A binder at this site had to cover exposed aromatic and aliphatic side chains while accommodating the charged groups around them, which are costly to bury without a partner. The target was a type II toxin-antitoxin system RelE/ParE family toxin from the DPANN group, and the binder was a nanobody, numbered here sequentially along its chain. All structures were computed, and so was every judgment of whether a change strengthened, weakened or preserved binding.

Target sequence: MFQVVLGPAARRFLKKCETEIYGRMMEKIKQLCADPFPPDLKRVVGRKEKVFRVRVGDYRILYLVFYDKNELLIADIDKRSRAY

Starting nanobody: QVQLVESGGGLVQAGGSLRLSCAASGNLSDDGNVGWYRQTPGSQRELVATIAIDGGRIAGNTNYVDSVKGRFTISGDNAKNTVYLQMSSLKPEDTAVYYCNLRRFVPGSDRLYIYWGQGTQVTVSS

This is the structural model for those sequences.
Amino acid sequence: MFQVVLGPAARRFLKKCETEIYGRMMEKIKQLCADPFPPDLKRVVGRKEKVFRVRVGDYRILYLVFYDKNELLIADIDKRSRAY
Amino acid sequence: QVQLVESGGGLVQAGGSLRLSCAASGNLSDDGNVGWYRQTPGSQRELVATIAIDGGRIAGNTNYVDSVKGRFTISGDNAKNTVYLQMSSLKPEDTAVYYCNLRRFVPGSDRLYIYWGQGTQVTVSS
């Protein structure tokens, strides 16, 4: 099971979000620590870093997997915005 | 596309060992992983172990669920396009159908493609 590391953007989001949203994000993060490749996974294309993204309702979680450190870095949590 | 064929299951006494094999027919492509999952009747499939695929090659990066850590070893052979699960110190609670799973991306796509094998029965008698 991976150990979670929260990046600054993810920390800021979790400090400000409503209790229900916090619970949903943390439950999803726990699931990702057990299995970082869920069926709904997508990756960010065109970047050197291997960044993955998943949906949780109207939100997305961006993360990286570091096998050598057994770490799941949660880089960002934000509300999925409509493209212009 | 990709077909996954598992083999090596069977009946074994508690404390024994088995080696499962998952042979992939086809291109592993881009990044992803190969995993072993197991399922008992009435339950969802649970992850057992994964090994990373880096640019179409089976890498050495592995991960295990806590209940099998130290007893099971996942490995790969790129020449044979095959992933193995070496199971040691088997317990009756390891009894399940074991499934090979490939999860991978393809070049230029942000979508994860998922393939399952047919499963192989492992039965550990007390």

Each variant was built on and compared with the reference, the best design up to that point, beginning with this nanobody.

Let's talk about Arg103Gly with Ser109Tyr, both in CDR3. Together they were predicted to hurt binding badly. Arg103 had formed a salt bridge with the target's Asp35 and a hydrogen bond to its Phe37 backbone, while Ser109's backbone bonded to target Arg43. The variant had no reliable pose. Glycine cannot replace arginine's interactions, though either change could have been responsible.

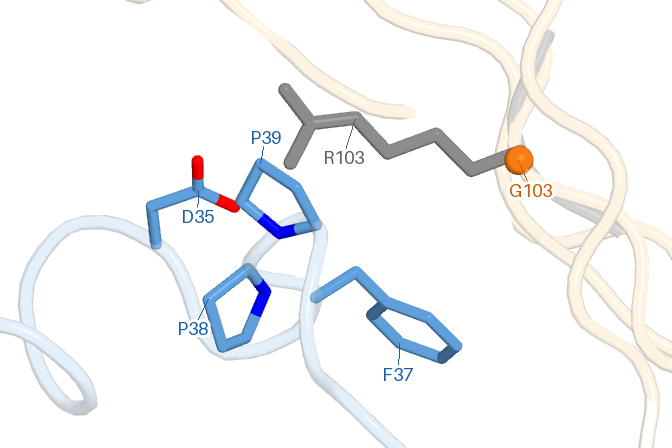
Arg103Gly laid onto the earlier pose near target Asp35 and Phe37, with the old side chain gray, the new orange and target residues blue. Dashes in these pictures mark polar contacts in a single prediction; only those that persist from model to model count as bonds in the text.

Per the model, Phe105Trp with Leu112Tyr probably impaired recognition severely. In CDR3, Phe105 had nestled against target Phe37, Leu41, Lys42, Arg43 and Phe52, and Leu112 against Phe37 and Pro39. No dependable pose emerged, suggesting that this patch could not accommodate both larger side chains.

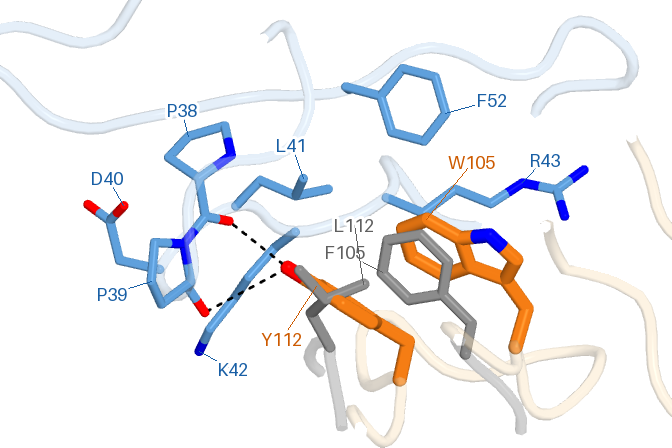
Phe105Trp and Leu112Tyr beside target Pro39, Leu41, Arg43 and Phe52.

Next came Asp31Lys in CDR1. The predicted outcome was a large loss of affinity. Asp31 had rested against target Lys50 in a salt bridge. Reversing the charge presumably turned attraction into repulsion, and the nanobody could no longer be placed confidently.

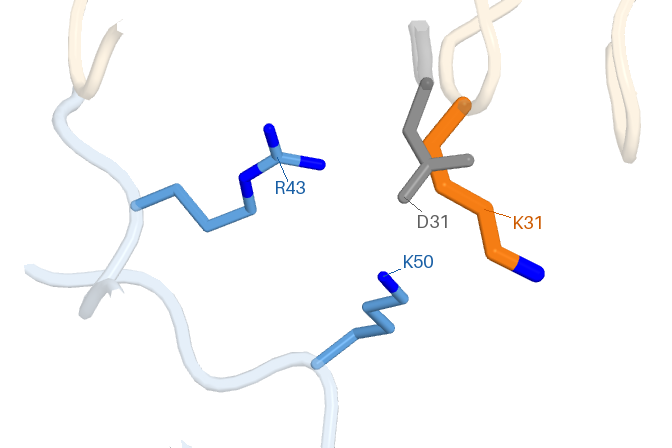
Asp31Lys near target Arg43 and Lys50.

Consider Asp30Arg with Asn33Asp, both in CDR1. The pair was expected to weaken binding greatly. Asp30 had paired with target Arg43, and Asn33 had lain against target Phe37. The pose became uncertain. Facing arginine with arginine and putting a carboxylate beside a nonpolar ring were both plausible costs.

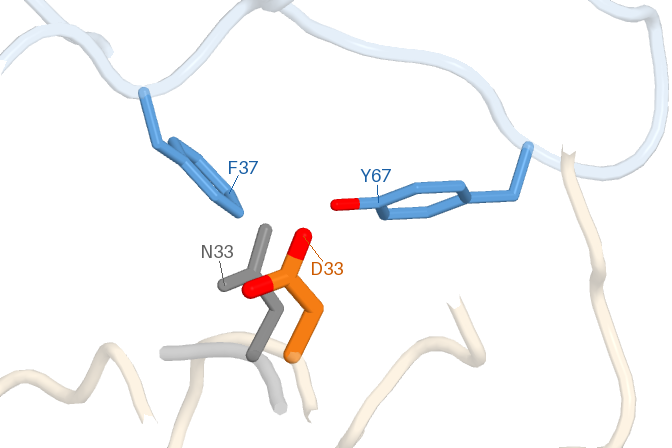
Asn33Asp near target Phe37 and Tyr67.

In the model, Phe105Tyr with Asp110Glu in CDR3 probably impaired recognition. Tyr105 added a hydrogen bond to the target's Leu41 backbone but left Lys42. Glu110 now touched Lys42 and retained aspartate's backbone bond with target Arg43 and salt bridge with Arg53. Binder Asp30 gained target Lys50 and Asp31 gained Tyr67, but the backbones of binder Val106 and Ser109 lost their bonds to Arg43. The new contacts apparently did not compensate.

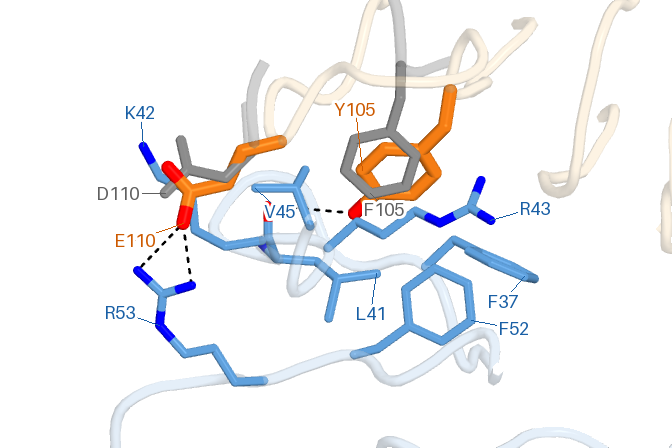
Phe105Tyr and Asp110Glu among target Phe37, Leu41, Lys42, Arg43, Phe52 and Arg53.

For Phe105Tyr alone, the prediction was a steep fall in affinity. The ring's former packing gave way to an unresolved pose. An added hydroxyl seemed poorly suited to this largely nonpolar seat, and Glu110 may have cushioned it in the previous variant.

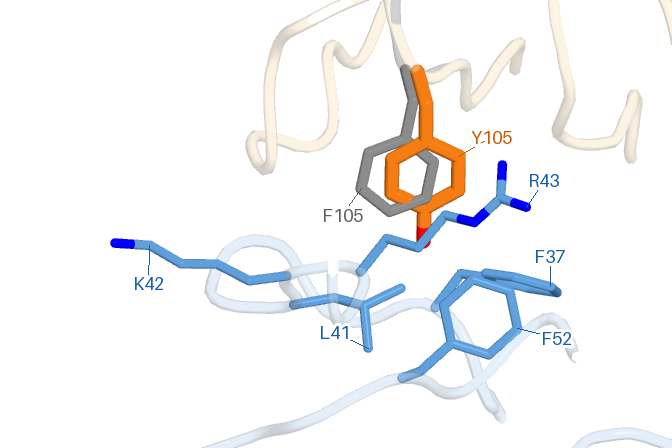
Phe105Tyr amid target Phe37, Leu41, Lys42, Arg43 and Phe52.

Take Asp30Glu with Gly32Met in CDR1. These changes were predicted to damage binding heavily and left no trustworthy pose. Glutamate kept the charge that had paired with target Arg43 but extended its reach, while methionine added bulk where glycine had only grazed target Phe37. Either could have displaced the loop.

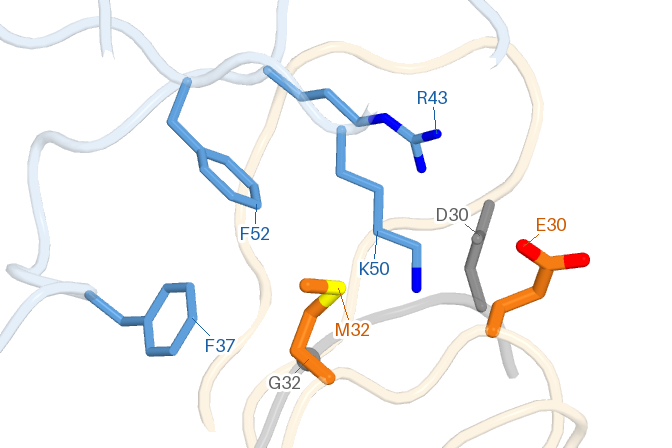
Asp30Glu and Gly32Met near target Phe37, Arg43, Lys50 and Phe52.

According to the model, Asn33His probably impaired recognition sharply. Asparagine had sat against target Phe37, but with histidine no convincing complex formed. The rigid ring may have needed more room than was available.

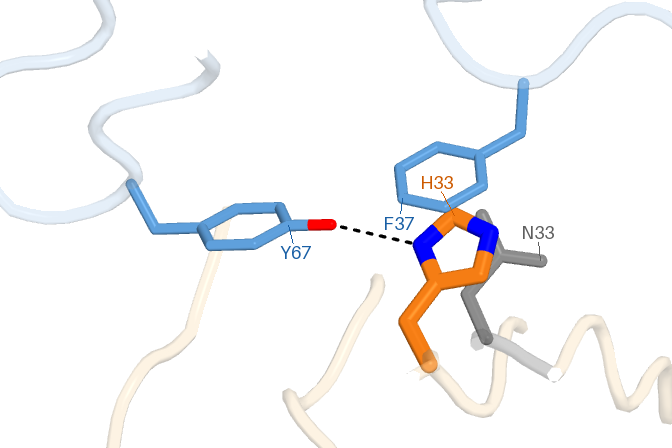
Asn33His near target Phe37 and Tyr67.

Gly32Ala was then combined with Gly108Gln in CDR3. The predicted outcome was much lower affinity. The glycines had merely brushed target Phe37 and Arg43, respectively, so lost contacts hardly explained the unreliable pose. Glycine permits tight spacing and unusual backbone angles, which either loop might have required.

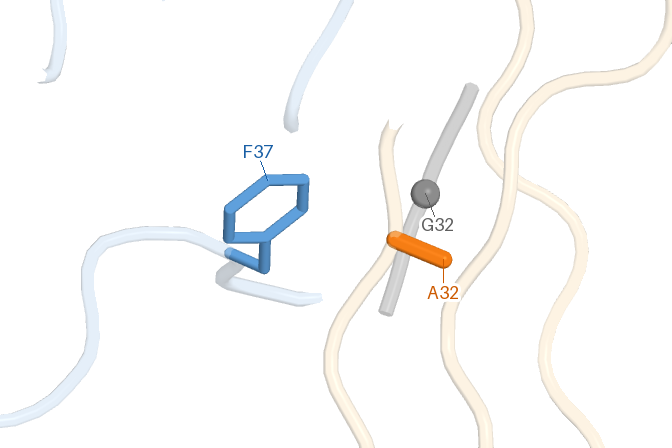
Gly32Ala beside target Phe37.

Let's turn to Asp30Asn with Leu112Ile. The combination was predicted to hurt binding, and its pose was uncertain. Asparagine removed the charge that had engaged target Arg43. Isoleucine stayed hydrophobic but branched closer to the backbone, perhaps fitting target Phe37 and Pro39 less well than leucine.

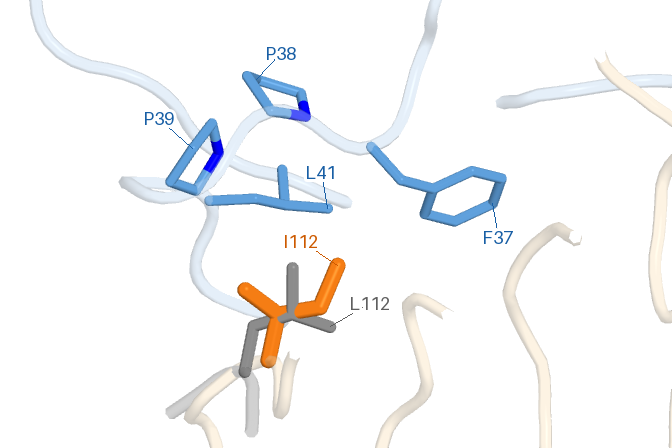
Leu112Ile near target Phe37, Pro38, Pro39 and Leu41.

Per the model, Asp31Val with Leu112Ile probably disrupted recognition severely, again without a settled pose. Valine could not sustain the salt bridge to target Lys50, consistent with a need for an acid here, but the reshaped side chain at binder position 112 may have contributed.

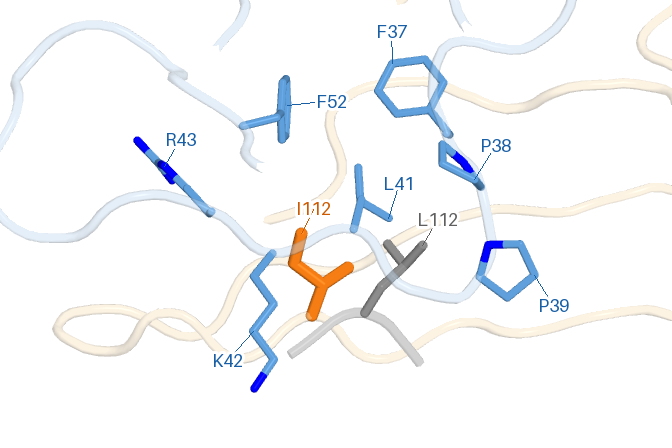
Leu112Ile with target Phe37, Pro39, Leu41 and Phe52.

For Ser109Asp, the predicted outcome was essentially unchanged affinity. Both residues bonded to target Arg43 through their own backbone, which likely explained the tolerance. The acid made no new salt bridge, and the reference stayed in place.

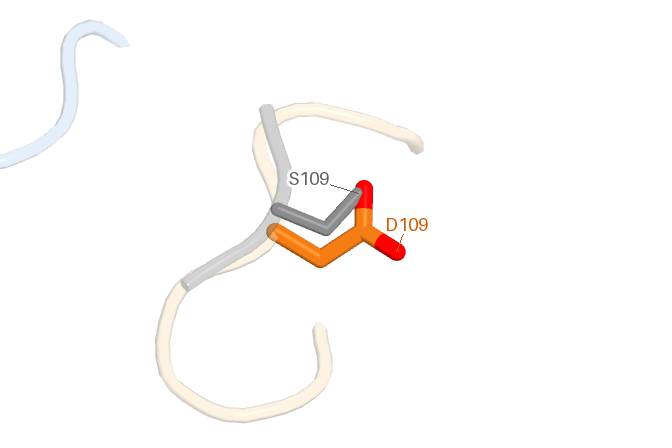
Ser109Asp, with no target residue close enough to be drawn.

Now consider Gly32Trp. It was expected to hurt binding greatly. Glycine's glancing contact with target Phe37 gave way to no credible pose. Every replacement here had fared badly, and this isolated change supported the inference that the loop needed glycine's small size or flexibility.

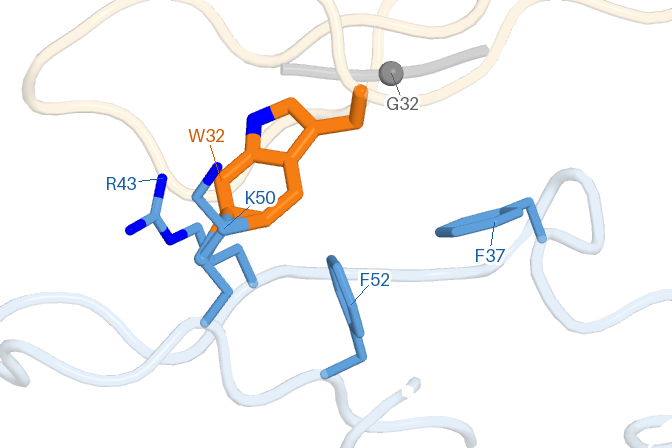
Gly32Trp near target Phe37, Arg43, Lys50 and Phe52.

By the model's account, Ser29Tyr with Val34Met in CDR1 probably enhanced recognition greatly, and both were carried into a new reference. Neither position touched the target consistently, before or after. Nearby, binder Asp30 gained a salt bridge with target Lys50, and Asp31 gained packing and a hydrogen bond with target Tyr67, while Ser109 lost its bond to Arg43. The changes may have supported a favorable loop shape, but neither could be credited alone. The same added contacts had appeared in a weaker variant, so they were not a full explanation.

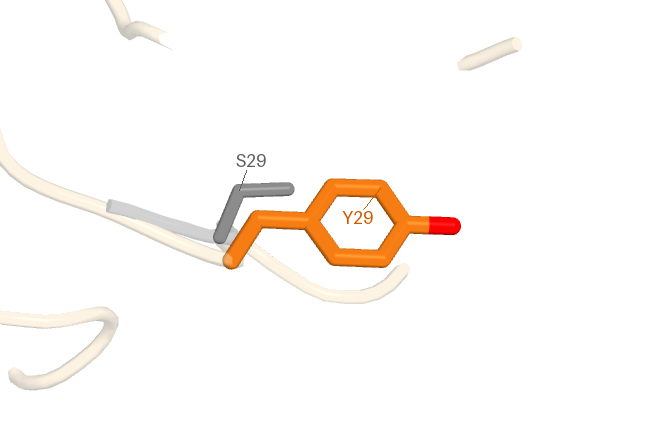
Ser29Tyr, with the old binder laid onto the new pose and no target residue close enough to be drawn.

Next was Asn33Ala. The predicted outcome was a gain of affinity, and it too joined the reference. Asn33 had by then been hydrogen-bonding to target Asp35 and lying against Phe37, whereas alanine only skimmed Phe37. Binder Arg103 also lost contact with target Pro39, and Phe105 with Lys42. These losses did not explain the gain. Relief of crowding might have, in keeping with histidine's poor showing.

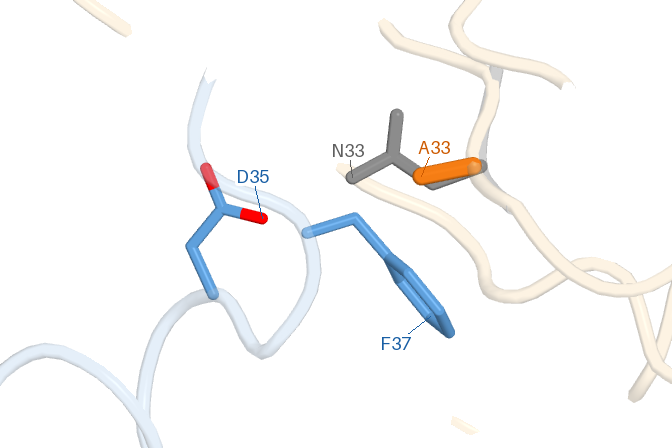
Asn33Ala beside target Asp35 and Phe37.

Let's talk about Ala52Tyr in CDR2 with Arg104Phe in CDR3. They were predicted to weaken binding. Alanine had touched only target Tyr67, while tyrosine also reached Phe2, Pro36 and Phe37 and bonded to the Ala34 backbone. Binder Phe105 and Leu112 gained packing too, and position 104 made no lasting contact in either form. The richer interface left the loss unexplained; strain within the nanobody was one possibility.

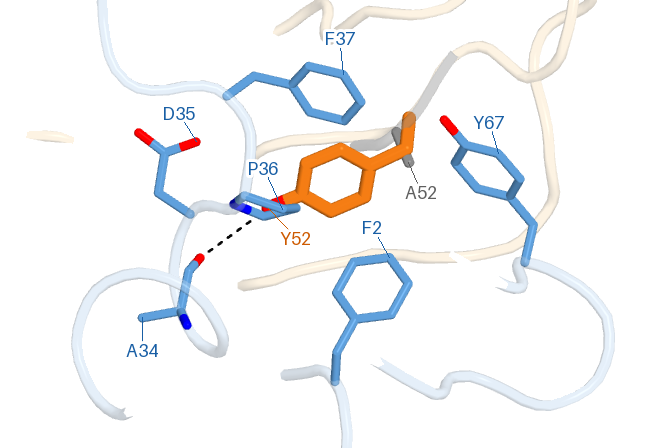
Ala52Tyr among target Phe2, Ala34, Pro36, Phe37 and Tyr67.

Per the model, Ile53Ser in CDR2 probably impaired recognition markedly. Its backbone hydrogen bond to target Tyr67 survived, so the contacts offered no explanation. Isoleucine's hydrophobic bulk may have been bracing the loop.

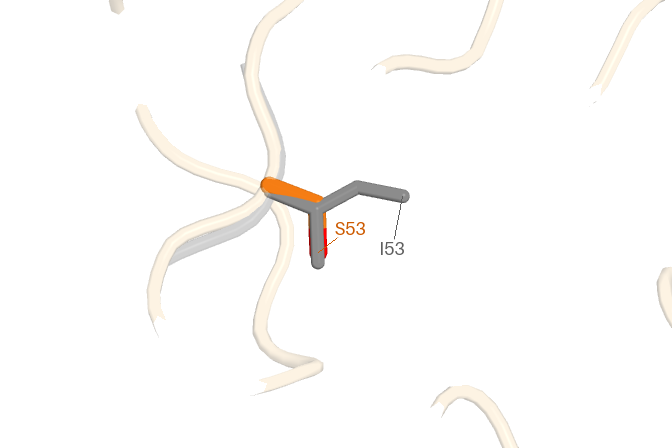
Ile53Ser, with no target residue close enough to be drawn.

For Asp31Gly with Ile53Thr, the prediction was a large loss of affinity, with no secure pose. Asp31 had lain against target Phe37, Lys50, Phe52 and Tyr67, forming a salt bridge with Lys50 and a hydrogen bond with Tyr67. Glycine removed that side chain, while threonine made position 53, whose backbone had bonded to Tyr67, smaller and more polar. Both may have mattered.

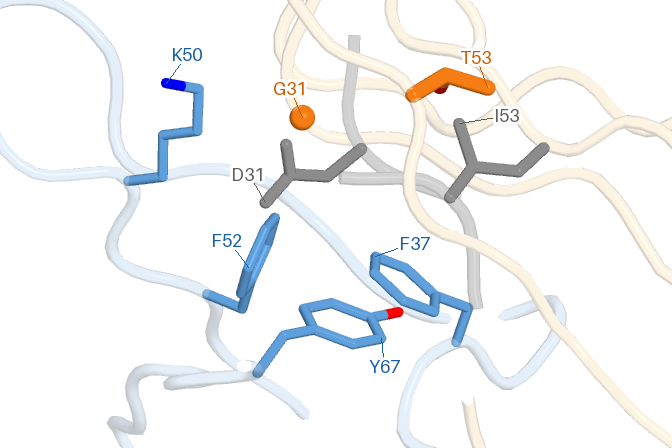
Asp31Gly and Ile53Thr near target Phe37, Lys50, Phe52 and Tyr67.

The best design carried Ser29Tyr, Asn33Ala and Val34Met. It had a confidently modelled interface and was predicted to bind far better than the starting nanobody.

Final sequence: QVQLVESGGGLVQAGGSLRLSCAASGNLYDDGAMGWYRQTPGSQRELVATIAIDGGRIAGNTNYVDSVKGRFTISGDNAKNTVYLQMSSLKPEDTAVYYCNLRRFVPGSDRLYIYWGQGTQVTVSS

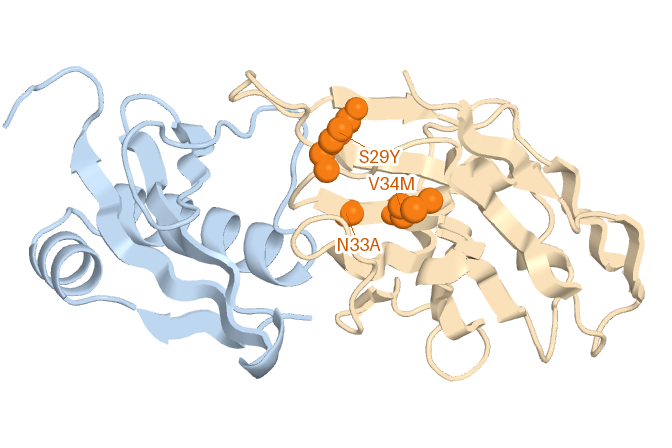
The final complex, with the target pale blue, the binder pale orange and side chains differing from the start as orange spheres.

The predictions favored short acids at binder positions 30 and 31, facing target Arg43 and Lys50, and arginine at 103 opposite target Asp35. They favored phenylalanine at 105 against target Leu41, Arg43 and Phe52, and leucine at 112 against Phe37 and Leu41, with Ile114 covering Pro39. Target Tyr67 was held by binder Asp31, CDR2 residues 52 to 54 and framework Asn61. Evidence for positions 30, 103 and 112 came only from paired changes.

Around these anchors, the model preferred glycine at 32, alanine at 33, isoleucine at 53, and Tyr29 together with Met34. It disfavored removing or reversing the paired charges, adding bulk at 32 or 33, putting a hydroxyl on the ring at 105, and shrinking 53 to a polar residue. Extra contacts alone did not ensure better predicted binding.